# Mutating a minibinder against a sialidase domain-containing protein

The target is a sialidase domain-containing protein from the PVC group.

Target sequence: MTGFQRVNGHLAKLRDGRVLFSYGDRASDFGKKGLEAMTSADGGETWTEPVRLIDWNGLDGGYPSSVQRADGQILTAYYASTLPGDPPNSYKNYHMAVIVWDPARTFSK

Starting binder sequence: EEIEIEGDISEEVVEAFAKALERVAEEYRKKGVKVDLDVFVDKGPDYTEIGRFKFDIENDEEFAKELIEKLMRILKKEDQ

The two are predicted to dock like this:
């Protein structure tokens, strides 16, 4: 049984054979919900430390989907119920957003 | 604020994303869903946000998942 405290993740295969796991994180770890990712170079047996990609300030969000572009950068789509500047716990601005990020830069730190 | 892009994301790439997002928006507008598409570049230290697709449907996780899957399928094809 799960509510919005646990957000489903998405698995994607990168061109170099790594598995990318992207997922939504509940507010319990940072006081705010957000999008995180990690990779595995051994088919899911071990994983990198998670990286926080983006914070959102709302009760509802997640269900990311990620794909690697031909240029090596990753597109990740996700949804959230608030925009920056909205009051917390607002449902008035449901939206889907797309971010672009470079896994080599992101996971090198 | 800076809207000029020098790195891996050019105006041509942003334009391609805008076309993909508009295609998804038009599909849902035909179904009577009010959608608002906003394409922009917002550089952060670890990512660049390139657009938002606001929709007028409350608390519908399955709808949001369907939208995400549809958008990613289109964007994957546009990348060739």
């Amino acid at each position: 049984m799960t509510g919005f405290q646990r957000v489903n993740g998405h698995l994607a295969k990168l061109r170099d054979g790594r598995v990318l796991f992207s997922y939504g994180d509940r507010a319990s770890d940072f006081g705010k919900k957000g999008l995180e990712a990690m990779t595995s170079a051994d088919g899911g047996e071990t994983w990198t430390e998670p990286v926080r990609l983006i914070d959102w300030n709302g009760l509802d969000g997640g269900y990311p989907s990620s794909v690697q572009r031909a240029d090596g950068q990753i597109l990740t789509a996700y949804y959230a119920s608030t925009l920056p500047g909205d009051p917390p716990n607002s449902y008035k601005n449901y939206h889907m957003a797309v971010i672009v990020w470079d896994p080599a830069r992101t996971f090198s730190k | 604020e800076e809207i000029e892009i020098e790195g891996d994301i050019s105006e041509e790439v942003v334009e391609a994303f805008a076309k993909a997002l508009e295609r998804v928006a038009e599909e849902y507008r035909k179904k009577g869903v009010k959608v608002d598409l906003d394409v922009f570049v917002d550089k952060g230290p670890d990512y660049t946000e390139i657009g938002r697709f606001k929709f007028d449907i409350e608390n519908d996780e399955e709808f949001a998942k369907e939208l995400i899957e549809k958008l990613m399928r289109i964007l994957k094809k546009e990348d060739q």

All structures and outcomes here are computed predictions, and none has been tested by experiment.

1. Ile68Val yields a binder predicted to grip the target about as firmly as the starting design, which serves as the baseline. In the binder's second helix, Ile68 rests against the target's Tyr63, Ser65, Ala77, Tyr78 and Met96. Valine, one carbon shorter, lets go of the tyrosines but keeps the rest, which seems to be enough. The baseline keeps isoleucine.

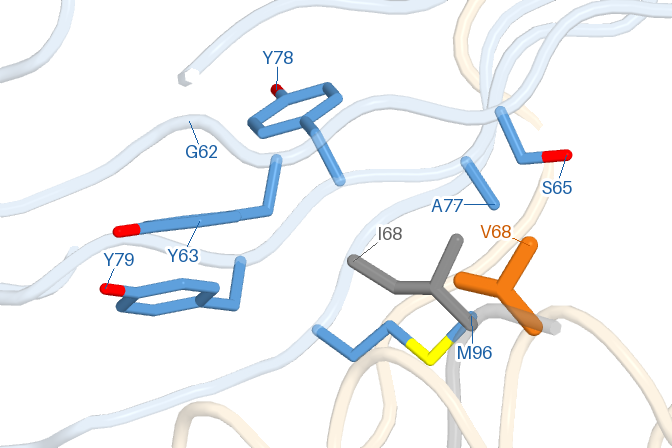
Ile68Val near the target's Tyr63, Ala77 and Met96, with the old side chain gray, the new one orange and target residues blue. In every panel, a dashed line is a polar contact in that particular model; the discussion ignores those that don't recur across predictions.

2. Leu67Ala appears inconsequential for predicted binding and is not kept. This helix leucine leans on the target's Met96, which alanine hardly reaches. Elsewhere, binder Arg52 leaves target Pro84, and binder Ile68 leaves target Ser65. Other binder residues also cover Met96 in the baseline, which may make Leu67 dispensable.

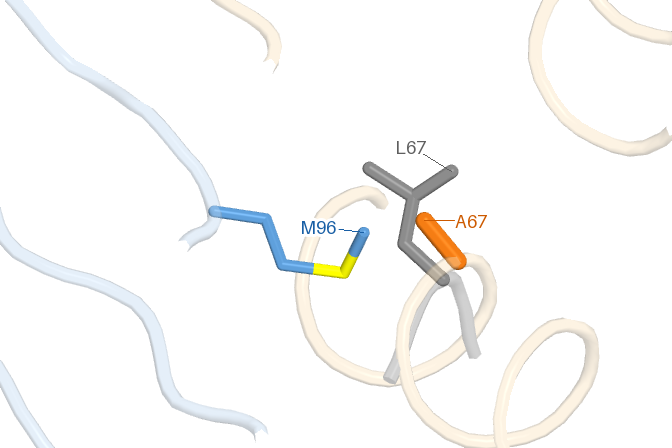
Leu67Ala beside the target's Met96.

3. Here Lys54Trp lowers predicted binding, so it is dropped. Lys54, on the binder's second strand, lies against the target's loop residue Asn93 and hydrogen bonds to it. The mutant cannot be placed on the target reliably, so its contacts are unknown. A large, rigid ring may be hard to fit where a flexible chain lay.

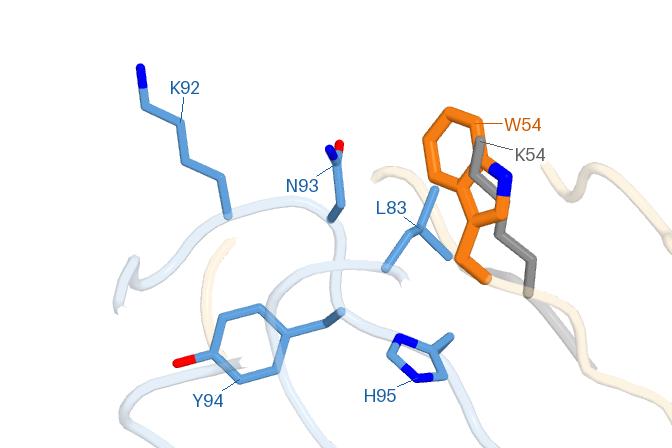
Lys54Trp among the target's Leu83, Asn93, Tyr94 and His95.

4. Leu75Gln yields a binder expected to hold the target less firmly than the baseline does. The binder's Leu75, in the second helix, meets a target leucine that happens to share its number. The mutant has no dependable bound structure, but a polar amide is plausibly a poor partner for that nonpolar side chain. Leucine stays.

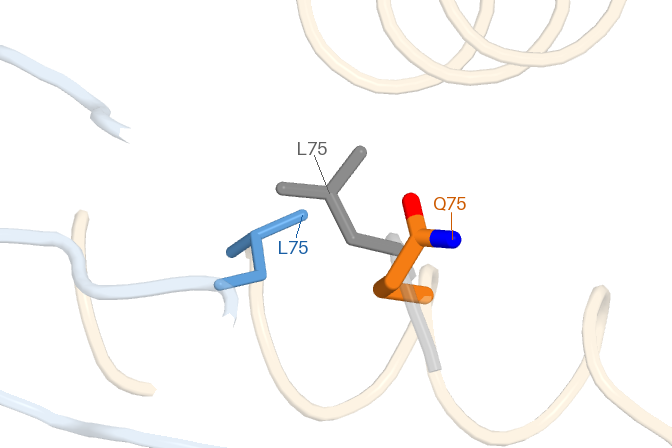
Leu75Gln opposite the target's own Leu75.

5. Glu49Pro/Arg52Leu appears detrimental to modelled binding and is discarded. Both positions lie on the second strand, where Glu49 touches the target's Ile99 and Arg52 its Pro84 and His95. This strand pairs with the target through backbone hydrogen bonds, and proline tends to distort strands. That makes it a suspect, but the mutant's placement is uncertain and neither mutation is tested alone.

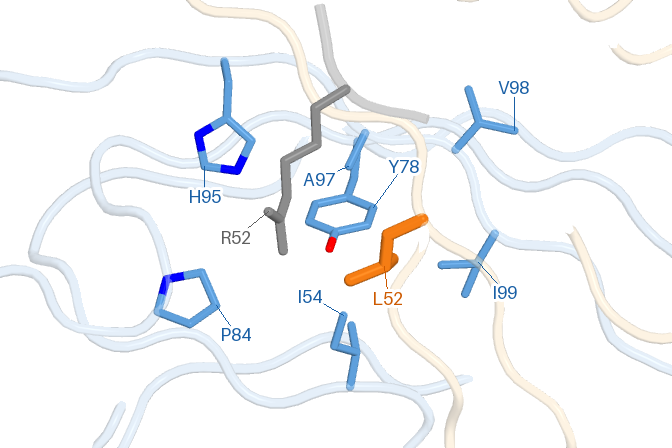
Arg52Leu, with the mutant overlaid on the earlier design's pose, near the target's Pro84, His95 and Ala97.

6. Here Ile50Val/Phe55Leu reduces predicted binding, and neither mutation is kept. Binder Ile50 makes a backbone hydrogen bond to the target's Val98 and nestles against Val98 and Val100. Binder Phe55 bonds likewise to target Tyr94 and lies against Tyr94 and His95. Shrinking both may loosen the paired strand, though no trustworthy structure emerges to show this or to divide the blame.

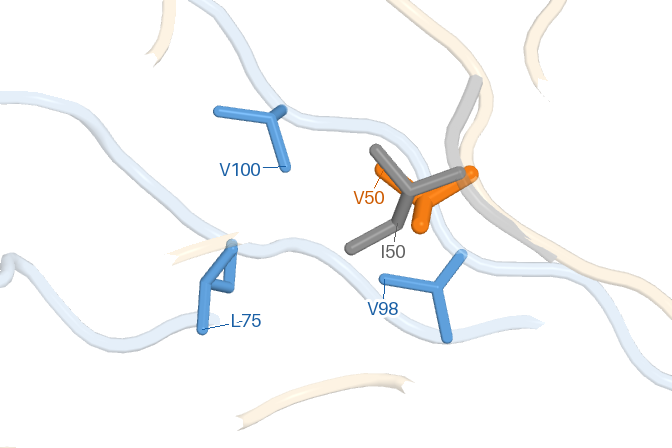
Ile50Val near the target's Leu75, Val98 and Val100.

7. Tyr47Ile gives a binder whose predicted grip matches the baseline's. From the loop before the second strand, Tyr47 touches the target's Leu53, Ile54 and Ile99; isoleucine trades Ile54 for Trp101. The binder also gains a hydrogen bond from its Pro45 backbone to target Arg105, while its Arg52 leaves target Pro84. This hydrophobic patch apparently does not need an aromatic partner, but the baseline retains Tyr47.

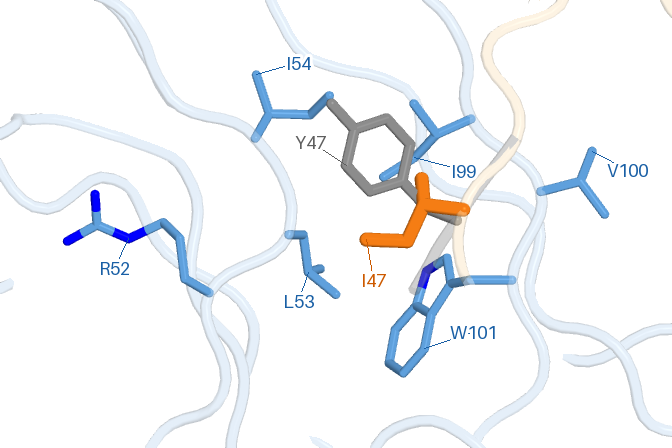
Tyr47Ile beside the target's Leu53, Ile54, Ile99 and Trp101.

8. Arg52Gln appears to make little difference to predicted binding and is not carried forward. Glutamine is shorter and uncharged, and whether it preserves the arginine's contacts with the target's Pro84 and His95 is unknown, because the mutant's position on the target is unresolved. The tie is therefore only weak evidence that the charge is unnecessary.

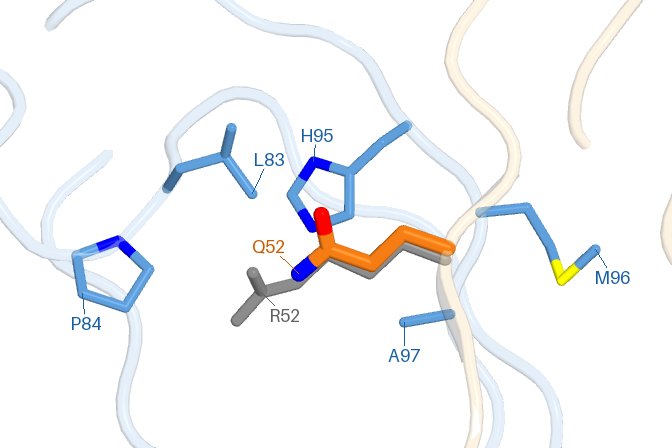
Arg52Gln near the target's Leu83, Pro84 and His95.

9. Here Ile68Phe weakens predicted binding and is set aside. Isoleucine sits among the target's Tyr63, Ser65, Ala77, Tyr78 and Met96, whereas the phenylalanine mutant finds no convincing placement. Since valine is tolerated, a reasonable inference is that this site accepts a smaller branched side chain but lacks room for a ring.

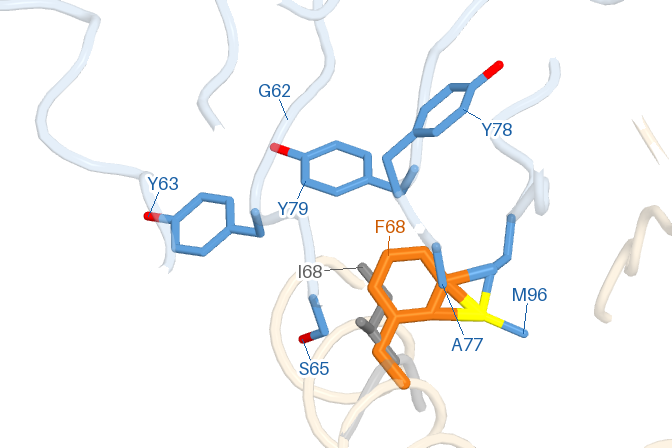
Ile68Phe among the target's Tyr63, Ser65, Ala77, Tyr78 and Met96.

10. Glu58Ile yields a binder predicted to grip less firmly than the baseline, so glutamate stays. Glu58 lies in the loop between the binder's second strand and second helix and only grazes the target's Tyr94. That faint contact does not explain the loss, and the mutant offers no reliable complex to inspect.

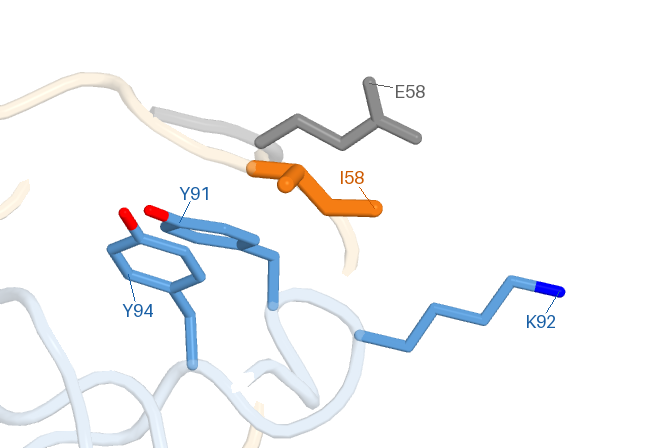
Glu58Ile near the target's Tyr91, Lys92 and Tyr94.

11. Tyr47Gly/Arg52Phe appears harmful to computed binding and is not adopted. Glycine removes the side chain covering the target's Leu53, Ile54 and Ile99, while phenylalanine puts a stiff ring where arginine meets target Pro84 and His95. Either lost hydrophobic contact or crowding could be responsible; the bound arrangement is too uncertain to say.

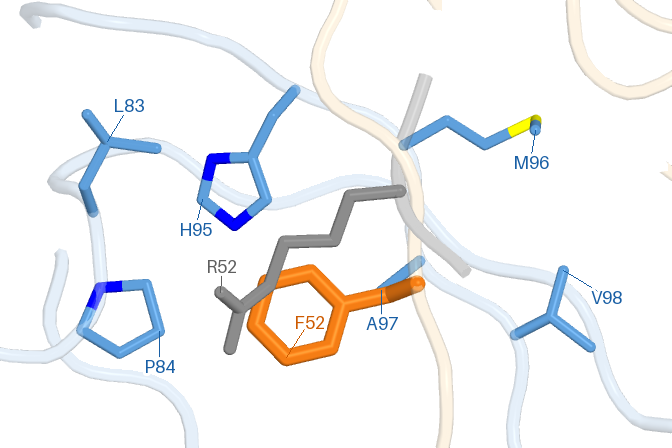
Arg52Phe near the target's Pro84, His95 and Ala97.

12. Here Glu61Ile keeps predicted binding steady, and the baseline stands. Early in the second helix, Glu61 touches the target's Tyr63 and hydrogen bonds to it. Isoleucine cannot make that bond, but lies against both Tyr63 and Tyr79, perhaps compensating with nonpolar contact. Binder Arg52 meanwhile shifts from target Pro84 to Ala97.

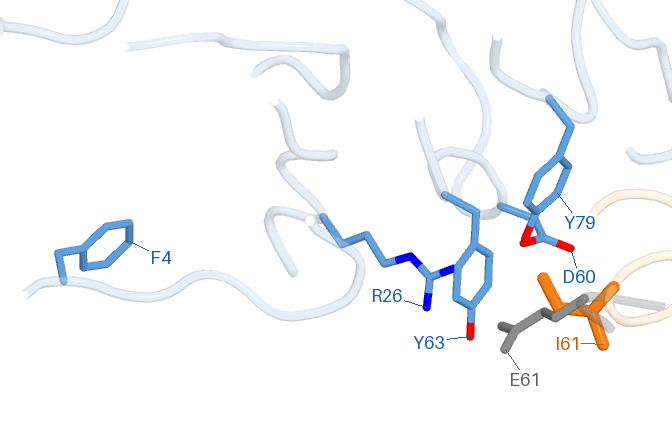
Glu61Ile near the target's Arg26, Tyr63 and Tyr79.

13. Phe17Leu/Ile68Val yields a binder expected to hold on about as well as the baseline, and is not kept. Phe17, in the first helix, has no consistent target contact, while leucine reaches the target's Leu75. Val68 again gives up target Tyr63 and Tyr78. Binder Asp8 gains a salt bridge to target Arg105, and binder Ile50 loses its packing against target Val98. With Ile68Val neutral alone, Phe17Leu seems to add little.

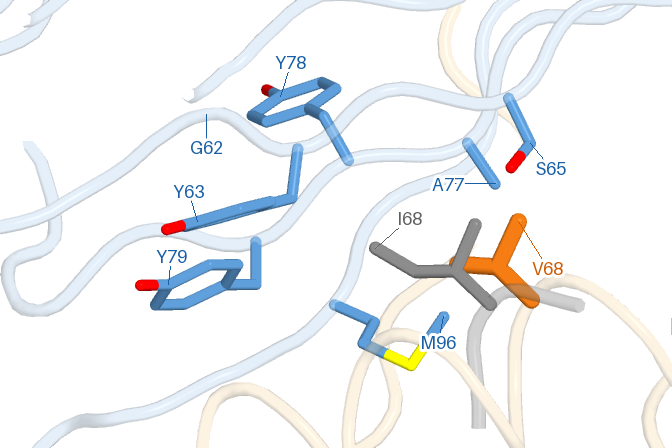
Ile68Val near the target's Tyr63, Ser65, Ala77, Tyr78 and Met96.

14. Leu71Val appears strongly beneficial to predicted binding and becomes the new baseline. Both leucine and valine at this second-helix position touch the target's Met96, and binder Arg52 loses its contact with target Pro84. These contacts do not explain so large a gain. One possibility is that the shorter side chain lets the helix settle more comfortably against the target's strands.

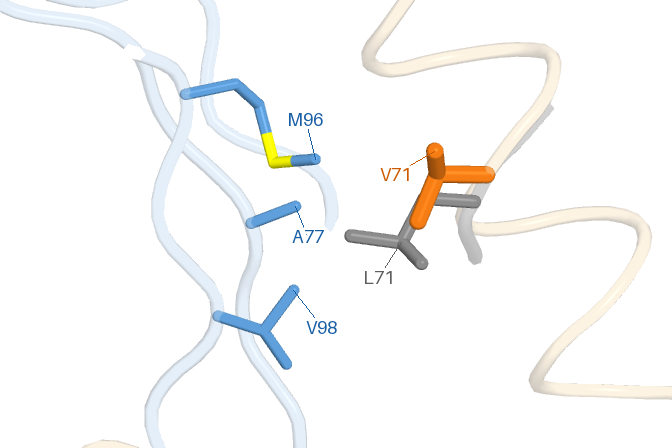
Leu71Val beside the target's Ala77, Met96 and Val98.

15. Here Phe55Leu/Lys76Arg lowers predicted binding relative to the Val71 baseline and is dropped. Leu55 loses the backbone bond to the target's Tyr94 and the packing against Tyr94 and His95. In the second helix, Arg76 keeps lysine's contact with target Val67 and adds hydrogen bonds to His10, Ser65 and the Ser66 backbone. Among other shifts, binder Glu49 leaves target Ile99, and binder Glu61 trades a salt bridge to target Arg26 for a hydrogen bond to Tyr79. Both mutants containing Phe55Leu fare worse, suggesting that the ring matters, although neither isolates it.

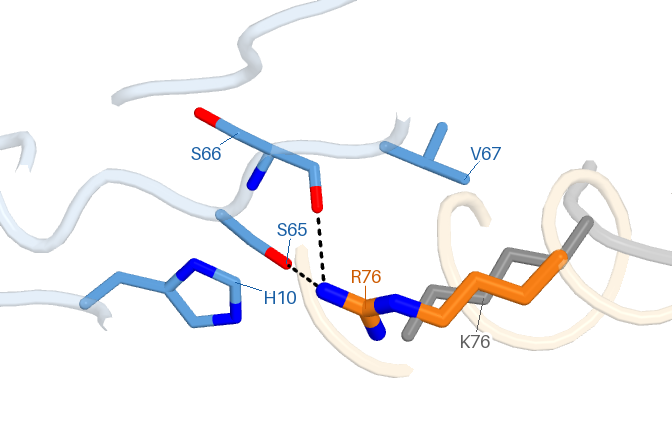
Lys76Arg near the target's His10, Ser65, Ser66 and Val67.

16. Ile3Leu/Arg52Ser gives a binder with a weaker predicted grip than the baseline, and is discarded. Binder position 3 makes no lasting target contact with either residue. Arg52 now spans the target's Leu83 and His95, but serine reaches only His95. Target Val98 also loses its packing with binder Ile50 and its backbone bond with binder Gly51, despite new contacts such as one with binder Phe17. A short side chain at 52 may support the strand poorly, though Ile3Leu could contribute.

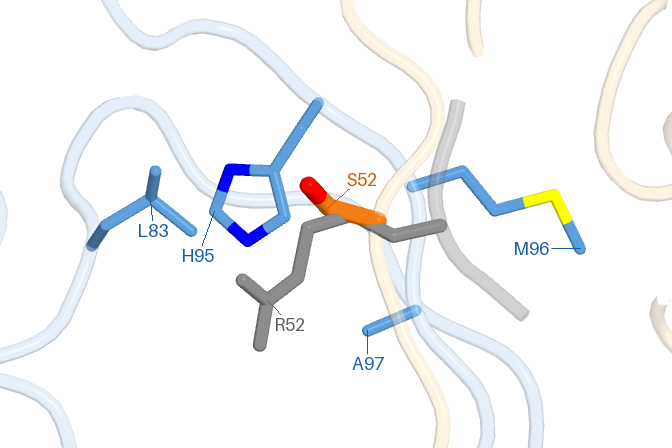
Arg52Ser near the target's Leu83, His95 and Ala97.

17. Lys54Leu/Asp60Asn appears highly beneficial to modelled binding, and both mutations join Val71 in the baseline. Leu54 gives up the hydrogen bond to the target's Asn93 and only brushes Leu83, Asn93, Tyr94 and His95. At the start of the second helix, Asn60 settles against target Tyr94, whereas aspartate had no stable target contact. Binder Arg52 gains target Ala97, binder Lys65 meets target Tyr79, and binder Glu69 hydrogen bonds to target Tyr63, while binder Glu61 loses its salt bridge to target Arg26. Removing charges near the target's loop may help the binder seat itself, but neither mutation can be credited alone.

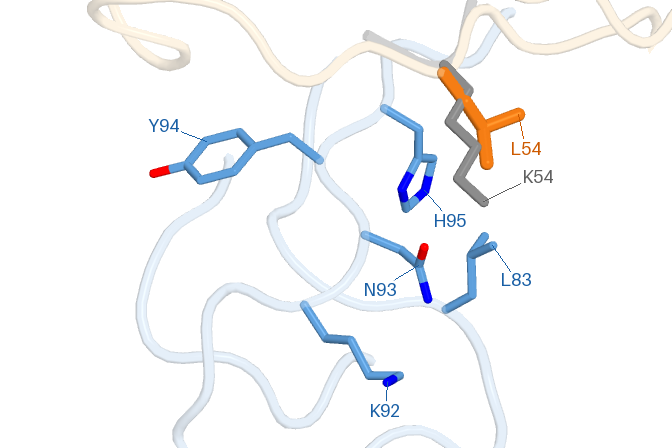
Lys54Leu among the target's Leu83, Asn93, Tyr94 and His95.

18. Here Leu75Ile/Lys76Arg reduces predicted binding against the updated baseline and is not kept. The binder's Leu75 contacts the target's Leu75 and Val98, while isoleucine merely skims target Val67 and Leu75. Arg76 again hydrogen bonds to target Ser65 and the Ser66 backbone. Among other shifts, binder Gly7 loses its backbone bond to target Gln73, and binder Tyr47 leaves target Trp101. Leucine's shape may matter, but Lys76Arg has now appeared in two weaker mutants and cannot be cleared.

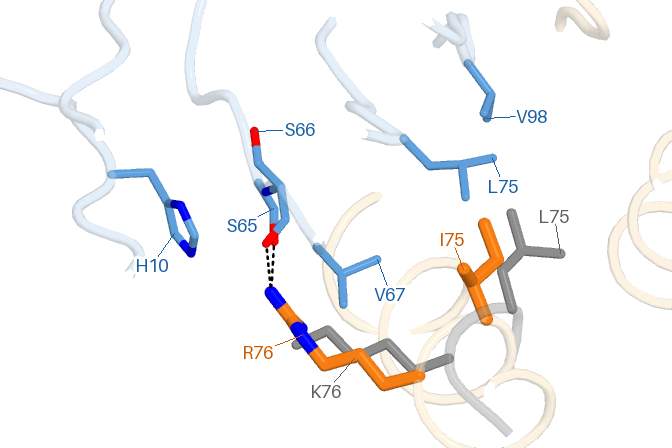
Leu75Ile/Lys76Arg near the target's Ser65, Ser66, Val67, Leu75 and Val98.

19. Asp8Ala/Ile68Val yields a binder predicted to grip just as firmly as the baseline, which remains unchanged. Loop position 8 makes only glancing contact with the target's Gln73 as either residue. Val68 loses target Tyr79 but retains Tyr63, Ala77, Tyr78 and Met96, and binder Glu61 comes against target Asp60. Once more, the site at 68 seems to tolerate a slightly smaller side chain.

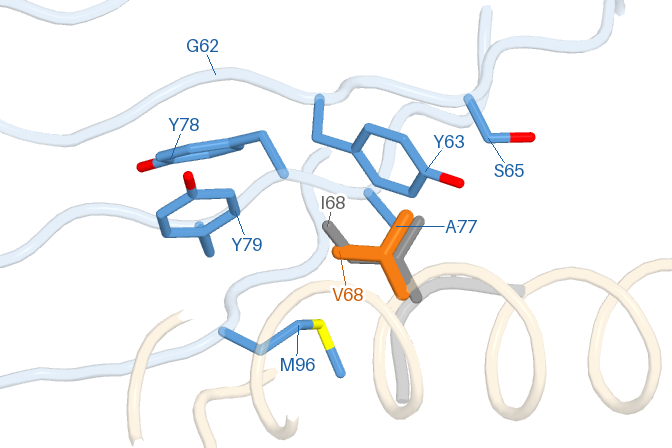
Ile68Val among the target's Tyr63, Ala77, Tyr78, Tyr79 and Met96.

The best design overall is mutant 17, carrying Lys54Leu/Asp60Asn/Leu71Val. It has a confidently modelled interface and is predicted to bind far better than the starting design.

Final binder sequence: EEIEIEGDISEEVVEAFAKALERVAEEYRKKGVKVDLDVFVDKGPDYTEIGRFLFDIENNEEFAKELIEKVMRILKKEDQ

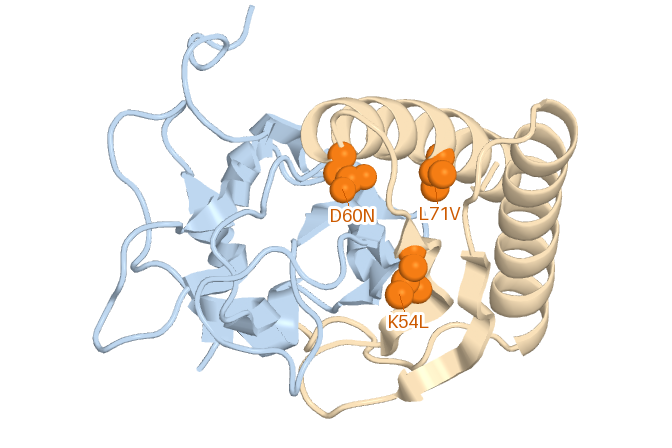
The final complex, with the target pale blue, the binder pale orange and side chains that differ from the start as orange spheres.

For this target, the predictions favor a paired strand beside a largely hydrophobic helix face. The backbones of binder Thr48, Ile50, Gly51, Phe53 and Phe55 hydrogen bond to the target's Val100, Val98, Met96 and Tyr94. Around that pairing, the preference seems to be for a sizeable hydrophobic residue at binder position 47, a long side chain at 52, and retention of Ile50 and Phe55. Leucine at 54 with asparagine at 60 is favored as a pair.

On the binder's helix, the predictions favor valine over leucine at 71, against the target's Met96, with isoleucine or valine at 68 and leucine at 75. Binder Met72 covers the target's Ser65 to Val67, Leu75 and Ala77, and binder Asp79 forms a salt bridge with target Arg69, though neither is varied here. Binder positions 61 and 67 look more forgiving.

The predictions argue against Trp54, Phe68, Gln75 and Ile58 in the binder and, less surely because they come in pairs, against Pro49, Gly47, Ser52, Leu55 and Ile75. Extra hydrogen bonds, such as those from binder Arg76, do not by themselves ensure better predicted binding.